The target was the galactitol-specific phosphotransferase enzyme IIB component from Eubacteriaceae: MKTVLVACGAAVATSTVVAKKIEKIASENGVELKTVQAKASEVAQKAAEIKPDIIVCTCQLEGDVDIPVMNGRSFLTGINLQKTTGELLEILRG

The starting binder was a 125-residue nanobody: DVQLVESGGGLVQPGGSLRLSCAASGFTSSDYSMGWFRQAPGKEREFIGAINWDGGITYYAISERGRFTISRDNSKNTLYLQMNSLRPEDTAVYYCAASRSRAILRPRESEYDYWGQGTLVTVSS

Predicted starting complex, target first:
């Protein structure tokens, strides 16, 4: 099972939308995962604690953990969504 | 052929500021994420931060402590590193790097496919 940390700087509702979209994509592709949401200011601490497979964010981040970070805005806007989804699934299936 | 050329390094006093540039050629900058690394004498190369293909997100090592800002100008195929409040421990060779992963930012040097030659920054009174 893979863990995705979803972080947005401004609004909790934004991170929930991104997390739900990611969960739907995983379900449609037979990938079992868990999402965890955090504020941007908490990402480094949360990432060190739970050690997610990927961080998906819409904001500037700081971190010392060896974890890939993906731009989550495509899941909100639909822009570049196909490529972003492909990159996400590559990480989730690996 | 992808080429990355850093510039803007030099001698600066503690507390000063410096802006590094990385001119990219041989690729369309929107196809790559890009990052900055540095290597101090006798140390491993360390991650400073990275920026995705359109500049929509940036990712910084905690050690830079808000003093550094990464930006890119895709119309000029150029990556920037603005460094403020410089300290002697910032003395290092600074490298820019590019990854074929457009949207994913990685803090690990092994994930970057292209590298510049480096530019030396010396912070000394």
């Amino acid at each position: 099972m893979k863990t995705v940390l979803v972080a947005c700087g401004a609004a909790v509702a934004t991170s929930t939308v991104v997390a739900k979209k990611i969960e739907k994509i995983a379900s449609e592709n037979g990938v079992e995962l868990k999402t965890v949401q955090a504020k941007a200011s908490e990402v480094a601490q949360k990432a060190a604690e739970i050690k997610p497979d990927i961080i998906v964010c819409t904001c500037q981040l700081e971190g010392d953990v060896d974890i890939p970070v993906m731009n989550g805005r495509s899941f909100l806007t639909g822009i570049n969504l196909q490529k972003t989804t492909g990159e996400l699934l590559e990480i989730l299936r690996g | 052929d992808v080429q990355l050329v850093e510039s803007g390094g030099g001698l600066v006093q503690p507390g000063g500021s410096l802006r590094l540039s990385c001119a990219a050629s041989g690729f369309t900058s929107s196809d790559y994420s890009m990052g900055w690394f540095r290597q101090a004498p006798g140390k491993e190369r360390e991650f400073i931060g990275a920026i995705n293909w359109d500049g929509g997100i940036t990712y910084y090592a905690i050690s830079e402590r808000g003093r550094f800002t990464i930006s890119r100008d895709n119309s000029k195929n150029t990556l920037y590193l603005q460094m403020n409040s410089l300290r002697p421990e910032d003395t290092a060779v600074y490298y820019c790097a590019a990854s074929r992963s457009r949207a994913i930012l990685r803090p690990r040097e092994s994930e970057y496919d292209y590298w510049g030659q480096g530019t030396l920054v010396t912070v000394s009174s």

The site centred on target strand residues V69 to N71, flanked by a loop running through D64 and D66 and a helix carrying K83, E87 and I91. The binder reached it mainly through CDR2 and CDR3. All structures and changes in binding were computed, and none was measured. Numbering was sequential along each chain, and replacements were always in the binder. Each design was built on and compared with the best so far, called the reference.

The first design was A103->L + P107->T, in CDR3. The A103 backbone had hydrogen-bonded to target E87, and P107 had rested against target D66. Carrying this pair, the binder was predicted to attach less firmly. No reliable pose emerged, so neither replacement could be singled out.

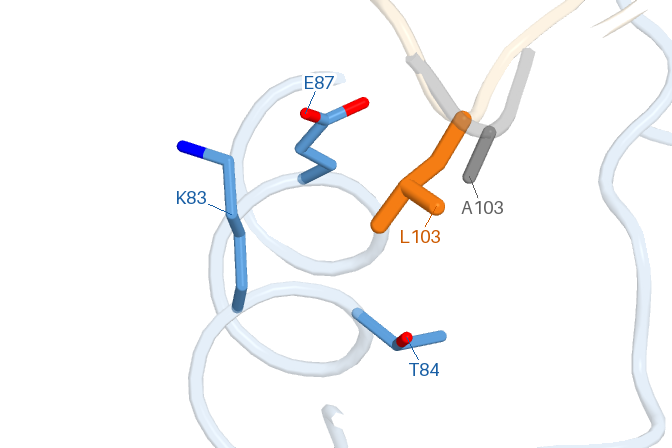
A103->L is shown near target K83, T84 and E87, with the old side chain gray, the new one orange and target residues blue. These views use one predicted model apiece and draw its polar contacts as dashes; some don't hold up in repeat predictions, and the text doesn't count them.

In Y59->W + L105->Y, the CDR2 tyrosine had lain against target L61, E62, G63 and V69 and bonded to the V65 backbone, while L105 had paired backbones with target V69. Predicted binding was impaired relative to the reference. The larger rings may have crowded the interface, but the pose was too uncertain to tell.

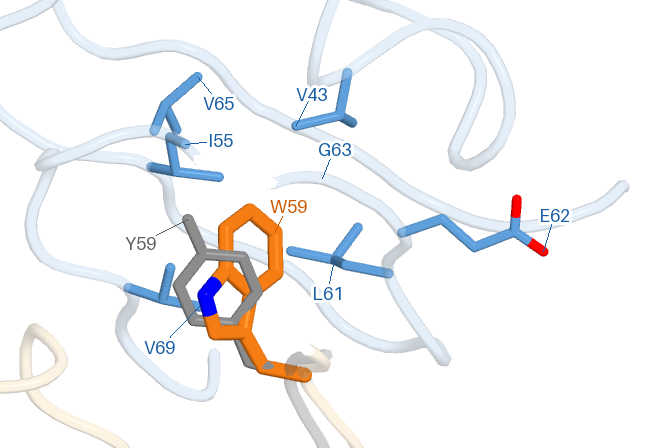
Y59->W is shown with target residues including L61, V65 and V69.

T58->A + I104->Y changed a CDR2 residue backbone-bonded to target L61 and a CDR3 side chain seated among target P68, M70, E87 and I91. The prediction was worse binding. The binder could not be placed with confidence, though tyrosine may have been too bulky for that largely nonpolar patch.

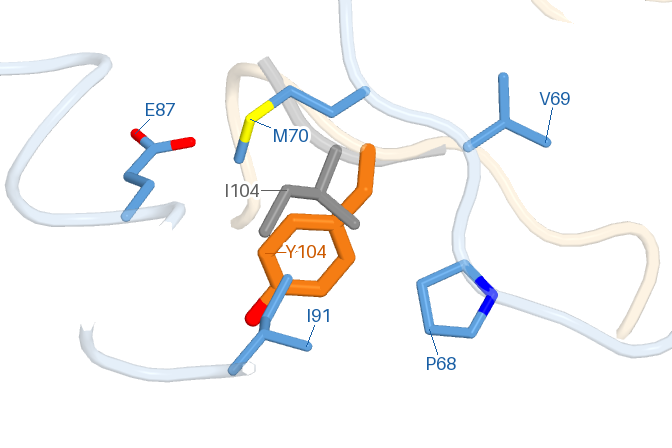
I104->Y is shown with target P68, V69, M70, E87 and I91.

A103->L + R108->W altered the alanine bonded to target E87 and an arginine salt-bridged to target D66. What followed was a predicted impairment, with no dependable pose. Both designs containing L103 had fared worse, which cast suspicion on leucine without isolating it.

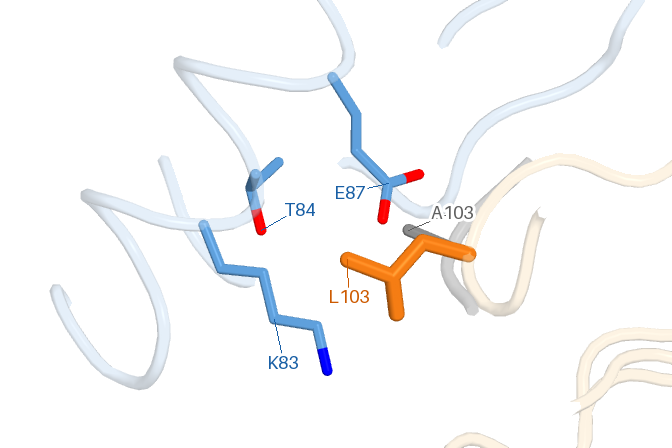
A103->L is shown beside target K83, T84 and E87.

Y59->N + R102->Q replaced the tyrosine lying along the target loop and a CDR3 arginine that had bonded to target N80, close to the like charge of target K83. Modelled affinity was neither gained nor lost. N59 kept the bond to the target V65 backbone, while Q102 kept that to target N80 and added a backbone bond to E87. Lost packing may have offset the new bonds.

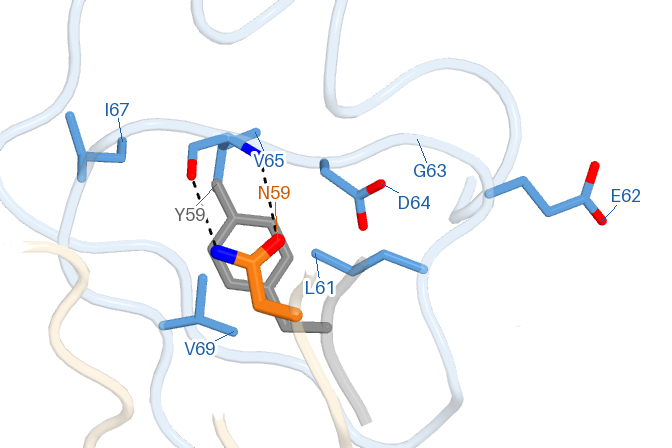
Y59->N is shown with target L61 through V65, I67 and V69.

R108->N replaced only the arginine paired with target D66. The design was predicted to perform like the reference, which was still the starting binder. N108 made no lasting target contact, suggesting that the salt bridge had contributed little.

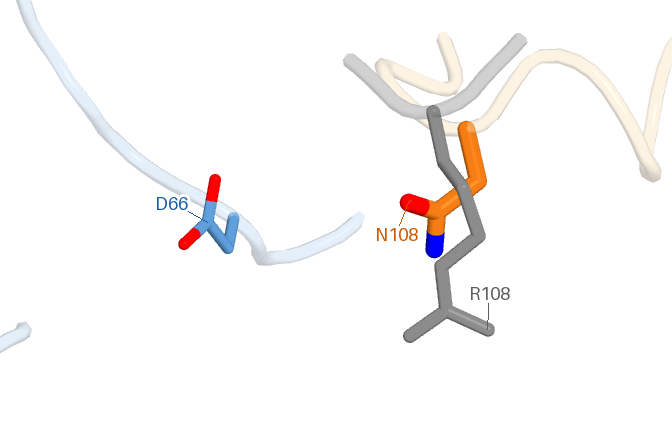
R108->N is shown with target D66.

R102->P replaced the arginine beside target N80 and K83. Carrying it, the binder was expected to attach more firmly, and this design became the reference. P102 rested against target E87, and binder Y59, L105 and P107 gained packing on target V65, V69 and I67, respectively. Proline may have steadied CDR3 while relieving charge repulsion, although the earlier pair containing Q102 had removed that charge without net benefit.

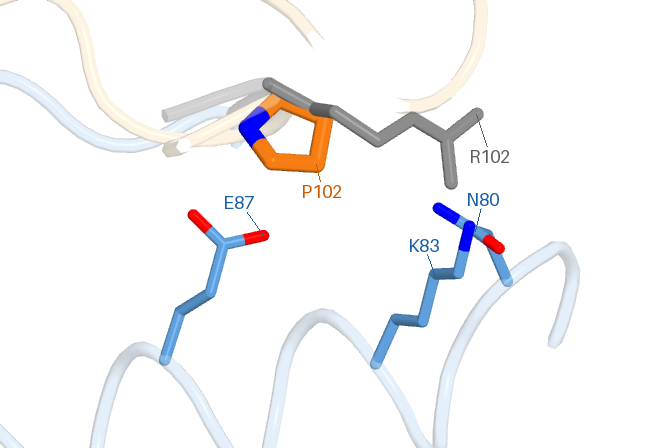
R102->P is shown with target N80, K83 and E87.

In W53->Y + A103->H, the CDR2 tryptophan had grazed target N80, and the alanine backbone had bonded to target N71 and E87. Computed binding was weaker than that of the reference. Y53 bonded to target N80, and H103 pressed against target K83 and bonded to E87, but binder I104 lost contact with target I54. A larger residue at 103 may have unseated its neighbour.

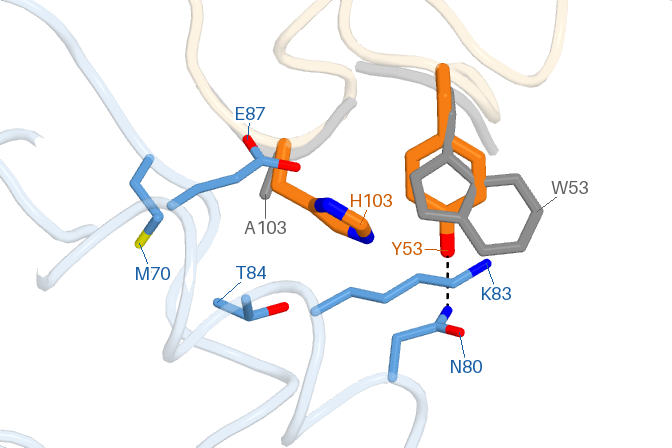
W53->Y + A103->H is shown with target M70, N80, K83, T84 and E87.

I57->R put a charge on a CDR2 position that had leaned on target N71. The likely result was worse binding. R57 retained that contact and bonded to the target C59 backbone, but backbone bonds from binder Y60 to target G63 and from binder A103 to target N71 disappeared. Accommodating the long side chain may have disturbed those pairings.

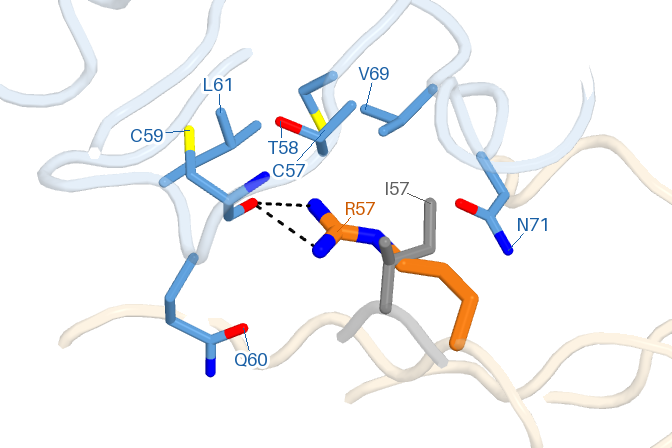
I57->R is shown with target C57 through L61, V69 and N71.

P102->A + P107->L removed two CDR3 prolines, the first against target E87 and the second against target D66 and I67. No net effect on binding was predicted, and the reference was kept. A102 touched target K83 and bonded through its backbone to E87, while L107 found no stable partner. Neither proline appeared indispensable.

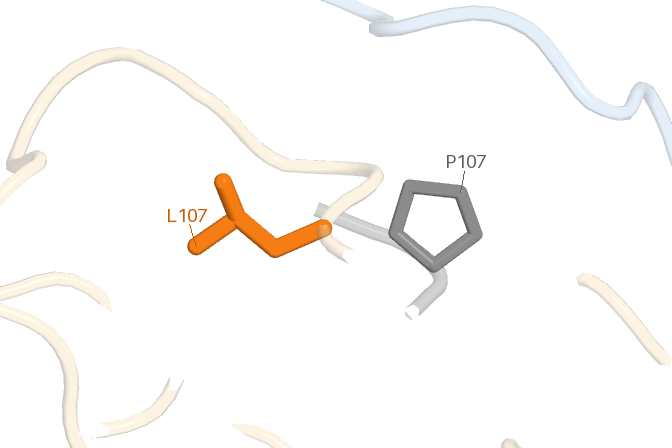
P107->L is shown with the old binder laid onto the new pose and no target residue near enough to draw.

N52->Q + D54->R lengthened two CDR2 residues that had only brushed target N71 and R73, respectively. As a result, predicted affinity fell. Q52 bonded to target N71, but R54 made only glancing contacts, and binder I104 and L105 lost packing on target I54 and V69. Those losses may have outweighed the added bond.

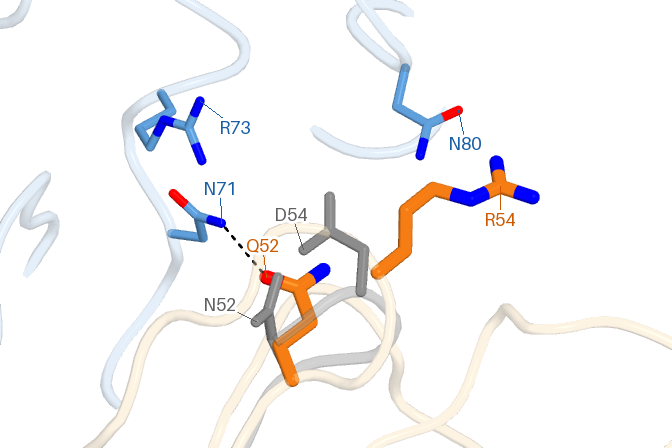
N52->Q + D54->R is shown with target N71, R73 and N80.

I104->G + R106->G removed the isoleucine nestled among target I54, P68, M70, E87 and I91, and an arginine at the edge of that patch. The design was predicted to underperform the reference by a wide margin. It had no trustworthy pose, but lost nonpolar contact and a more flexible CDR3 were plausible causes.

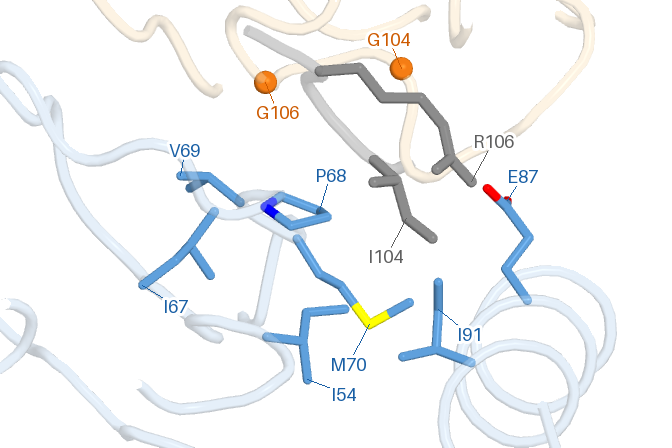
I104->G + R106->G is shown laid onto the earlier pose, with target residues including P68, M70 and I91.

In D31->I + L105->V, the CDR1 aspartate had formed a salt bridge with target K83, and the leucine had both touched and paired backbones with target V69. With these replacements, the binder was predicted to attach far less firmly. The pose was unresolved, leaving the lost charge pair and altered strand packing as possible explanations.

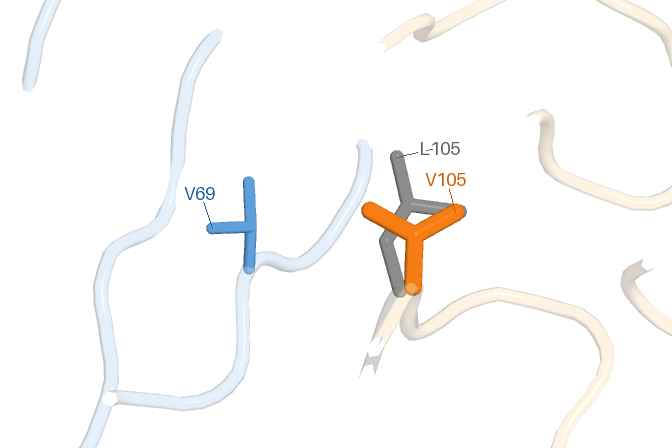
L105->V is shown with target V69.

N52->S + P107->L changed the asparagine skimming target N71 and the proline against target D66 and I67. Predicted binding improved, and both replacements joined P102 in the new reference. S52 hydrogen-bonded to target N71, whereas L107 scarcely reached target V65. Binder W53 and A103 gained packing on target I79 and M70. Serine may have allowed a closer fit than asparagine or glutamine, although it was never tested alone.

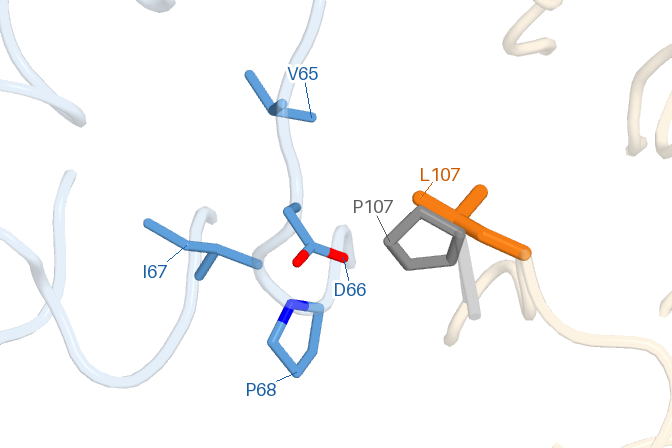
P107->L is shown with target V65 through P68.

I57->S + A103->G trimmed side chains that had contacted target C57, C59 and N71, and target M70 and T84, respectively. The forecast was far worse binding. S57 hydrogen-bonded to target C57 and N71, and G103 kept its backbone bonds but lost the alanine's packing. Polar bonds apparently could not substitute for the nonpolar contacts.

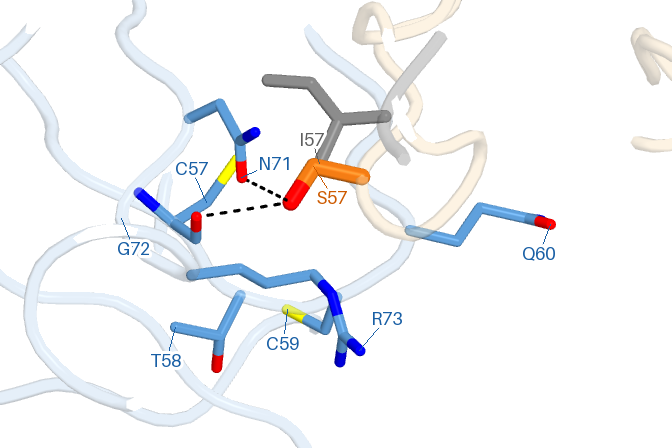
I57->S is shown with target C57 through Q60 and N71 through R73.

G56->F + L107->R altered two lightly engaged positions, the CDR2 glycine near target Q60, N71 and R73, and the leucine near target V65. A predicted enhancement followed, and this design became the reference. F56 lay against target R73 and bonded through its backbone to Q60. R107 formed a salt bridge with target D64, bonded to the V65 backbone and touched D66. An aromatic ring beside arginine and a positive charge beside an acidic loop could each have helped.

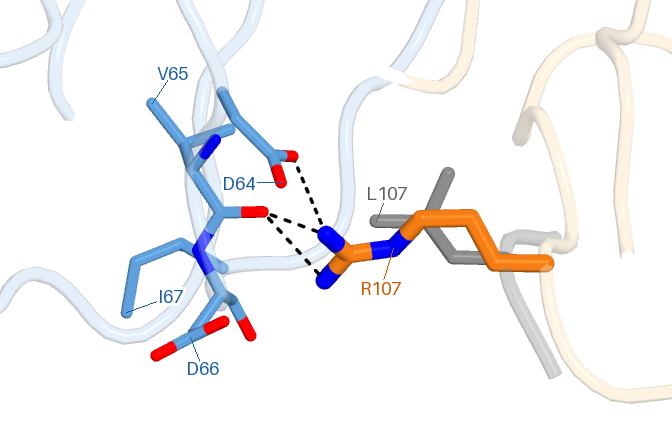
L107->R is shown with target D64 through I67.

In W53->N + D54->T, the tryptophan had covered target I79 and N80, and the aspartate had bonded to target N71. Modelled affinity dropped sharply. The binder adopted a different pose, with T54 bonded to target E87 and N53 just reaching it, suggesting that the original pair had helped orient CDR2.

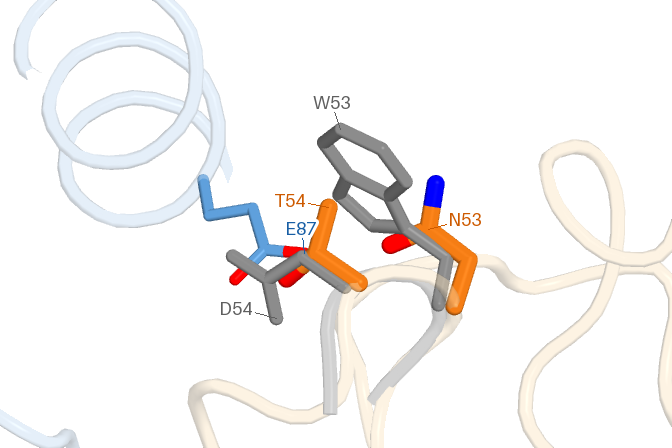
W53->N + D54->T is shown near target E87, with the old binder laid onto the new pose.

D31->G + I104->Y replaced the aspartate paired with target K83 and the isoleucine against target M70, E87 and I91. In the prediction, the design fell far short of the reference. Y104 made broad contact, including target I54 and P68, but G31 held no partner, and bonds from binder S30, S52 and F56 to target K83, N71 and Q60 were lost. The missing salt bridge, displacement by tyrosine, or both may have been responsible.

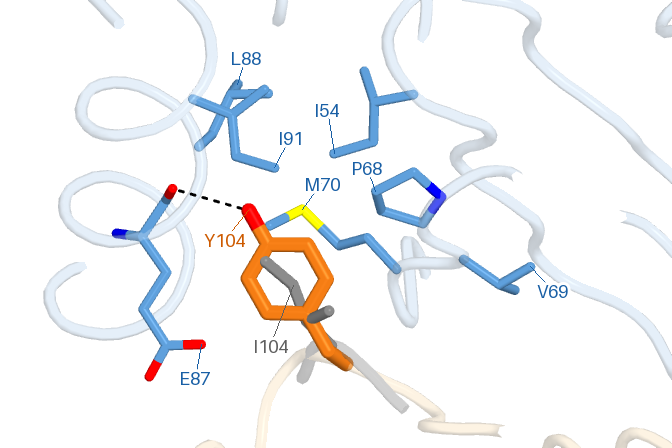
I104->Y is shown with target residues including I54, P68, M70, E87 and I91.

The best design overall, predicted to bind far better than the start, carried N52->S + G56->F + R102->P + P107->R: DVQLVESGGGLVQPGGSLRLSCAASGFTSSDYSMGWFRQAPGKEREFIGAISWDGFITYYAISERGRFTISRDNSKNTLYLQMNSLRPEDTAVYYCAASRSPAILRRRESEYDYWGQGTLVTVSS

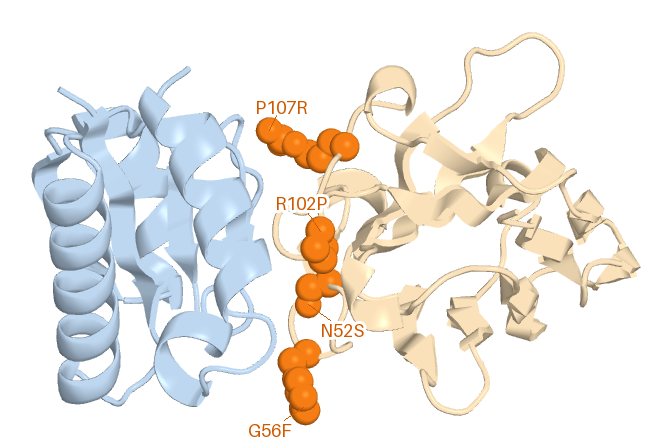
The final complex is shown with the target pale blue, the binder pale orange and side chains that differ from the start as orange spheres.

The predictions favored a binder whose A103 and L105 paired backbones with target N71 and V69, with I104 seated against target M70, E87 and I91. Alanine appeared to suit position 103, since designs with larger or smaller residues there fared worse, always alongside another replacement. Proline was preferred to arginine at binder 102, near target K83, while arginine at 107 complemented the target's acidic loop. In CDR2, the favored combination was a small hydrogen-bonding residue at 52, aromatic rings at 53 and 56, aspartate at 54 and nonpolar isoleucine at 57, supported in CDR1 by D31 opposite target K83. The predictions disfavored designs that removed this charge pair, stripped nonpolar packing or added bulk at binder positions 103 to 105, even when new hydrogen bonds formed.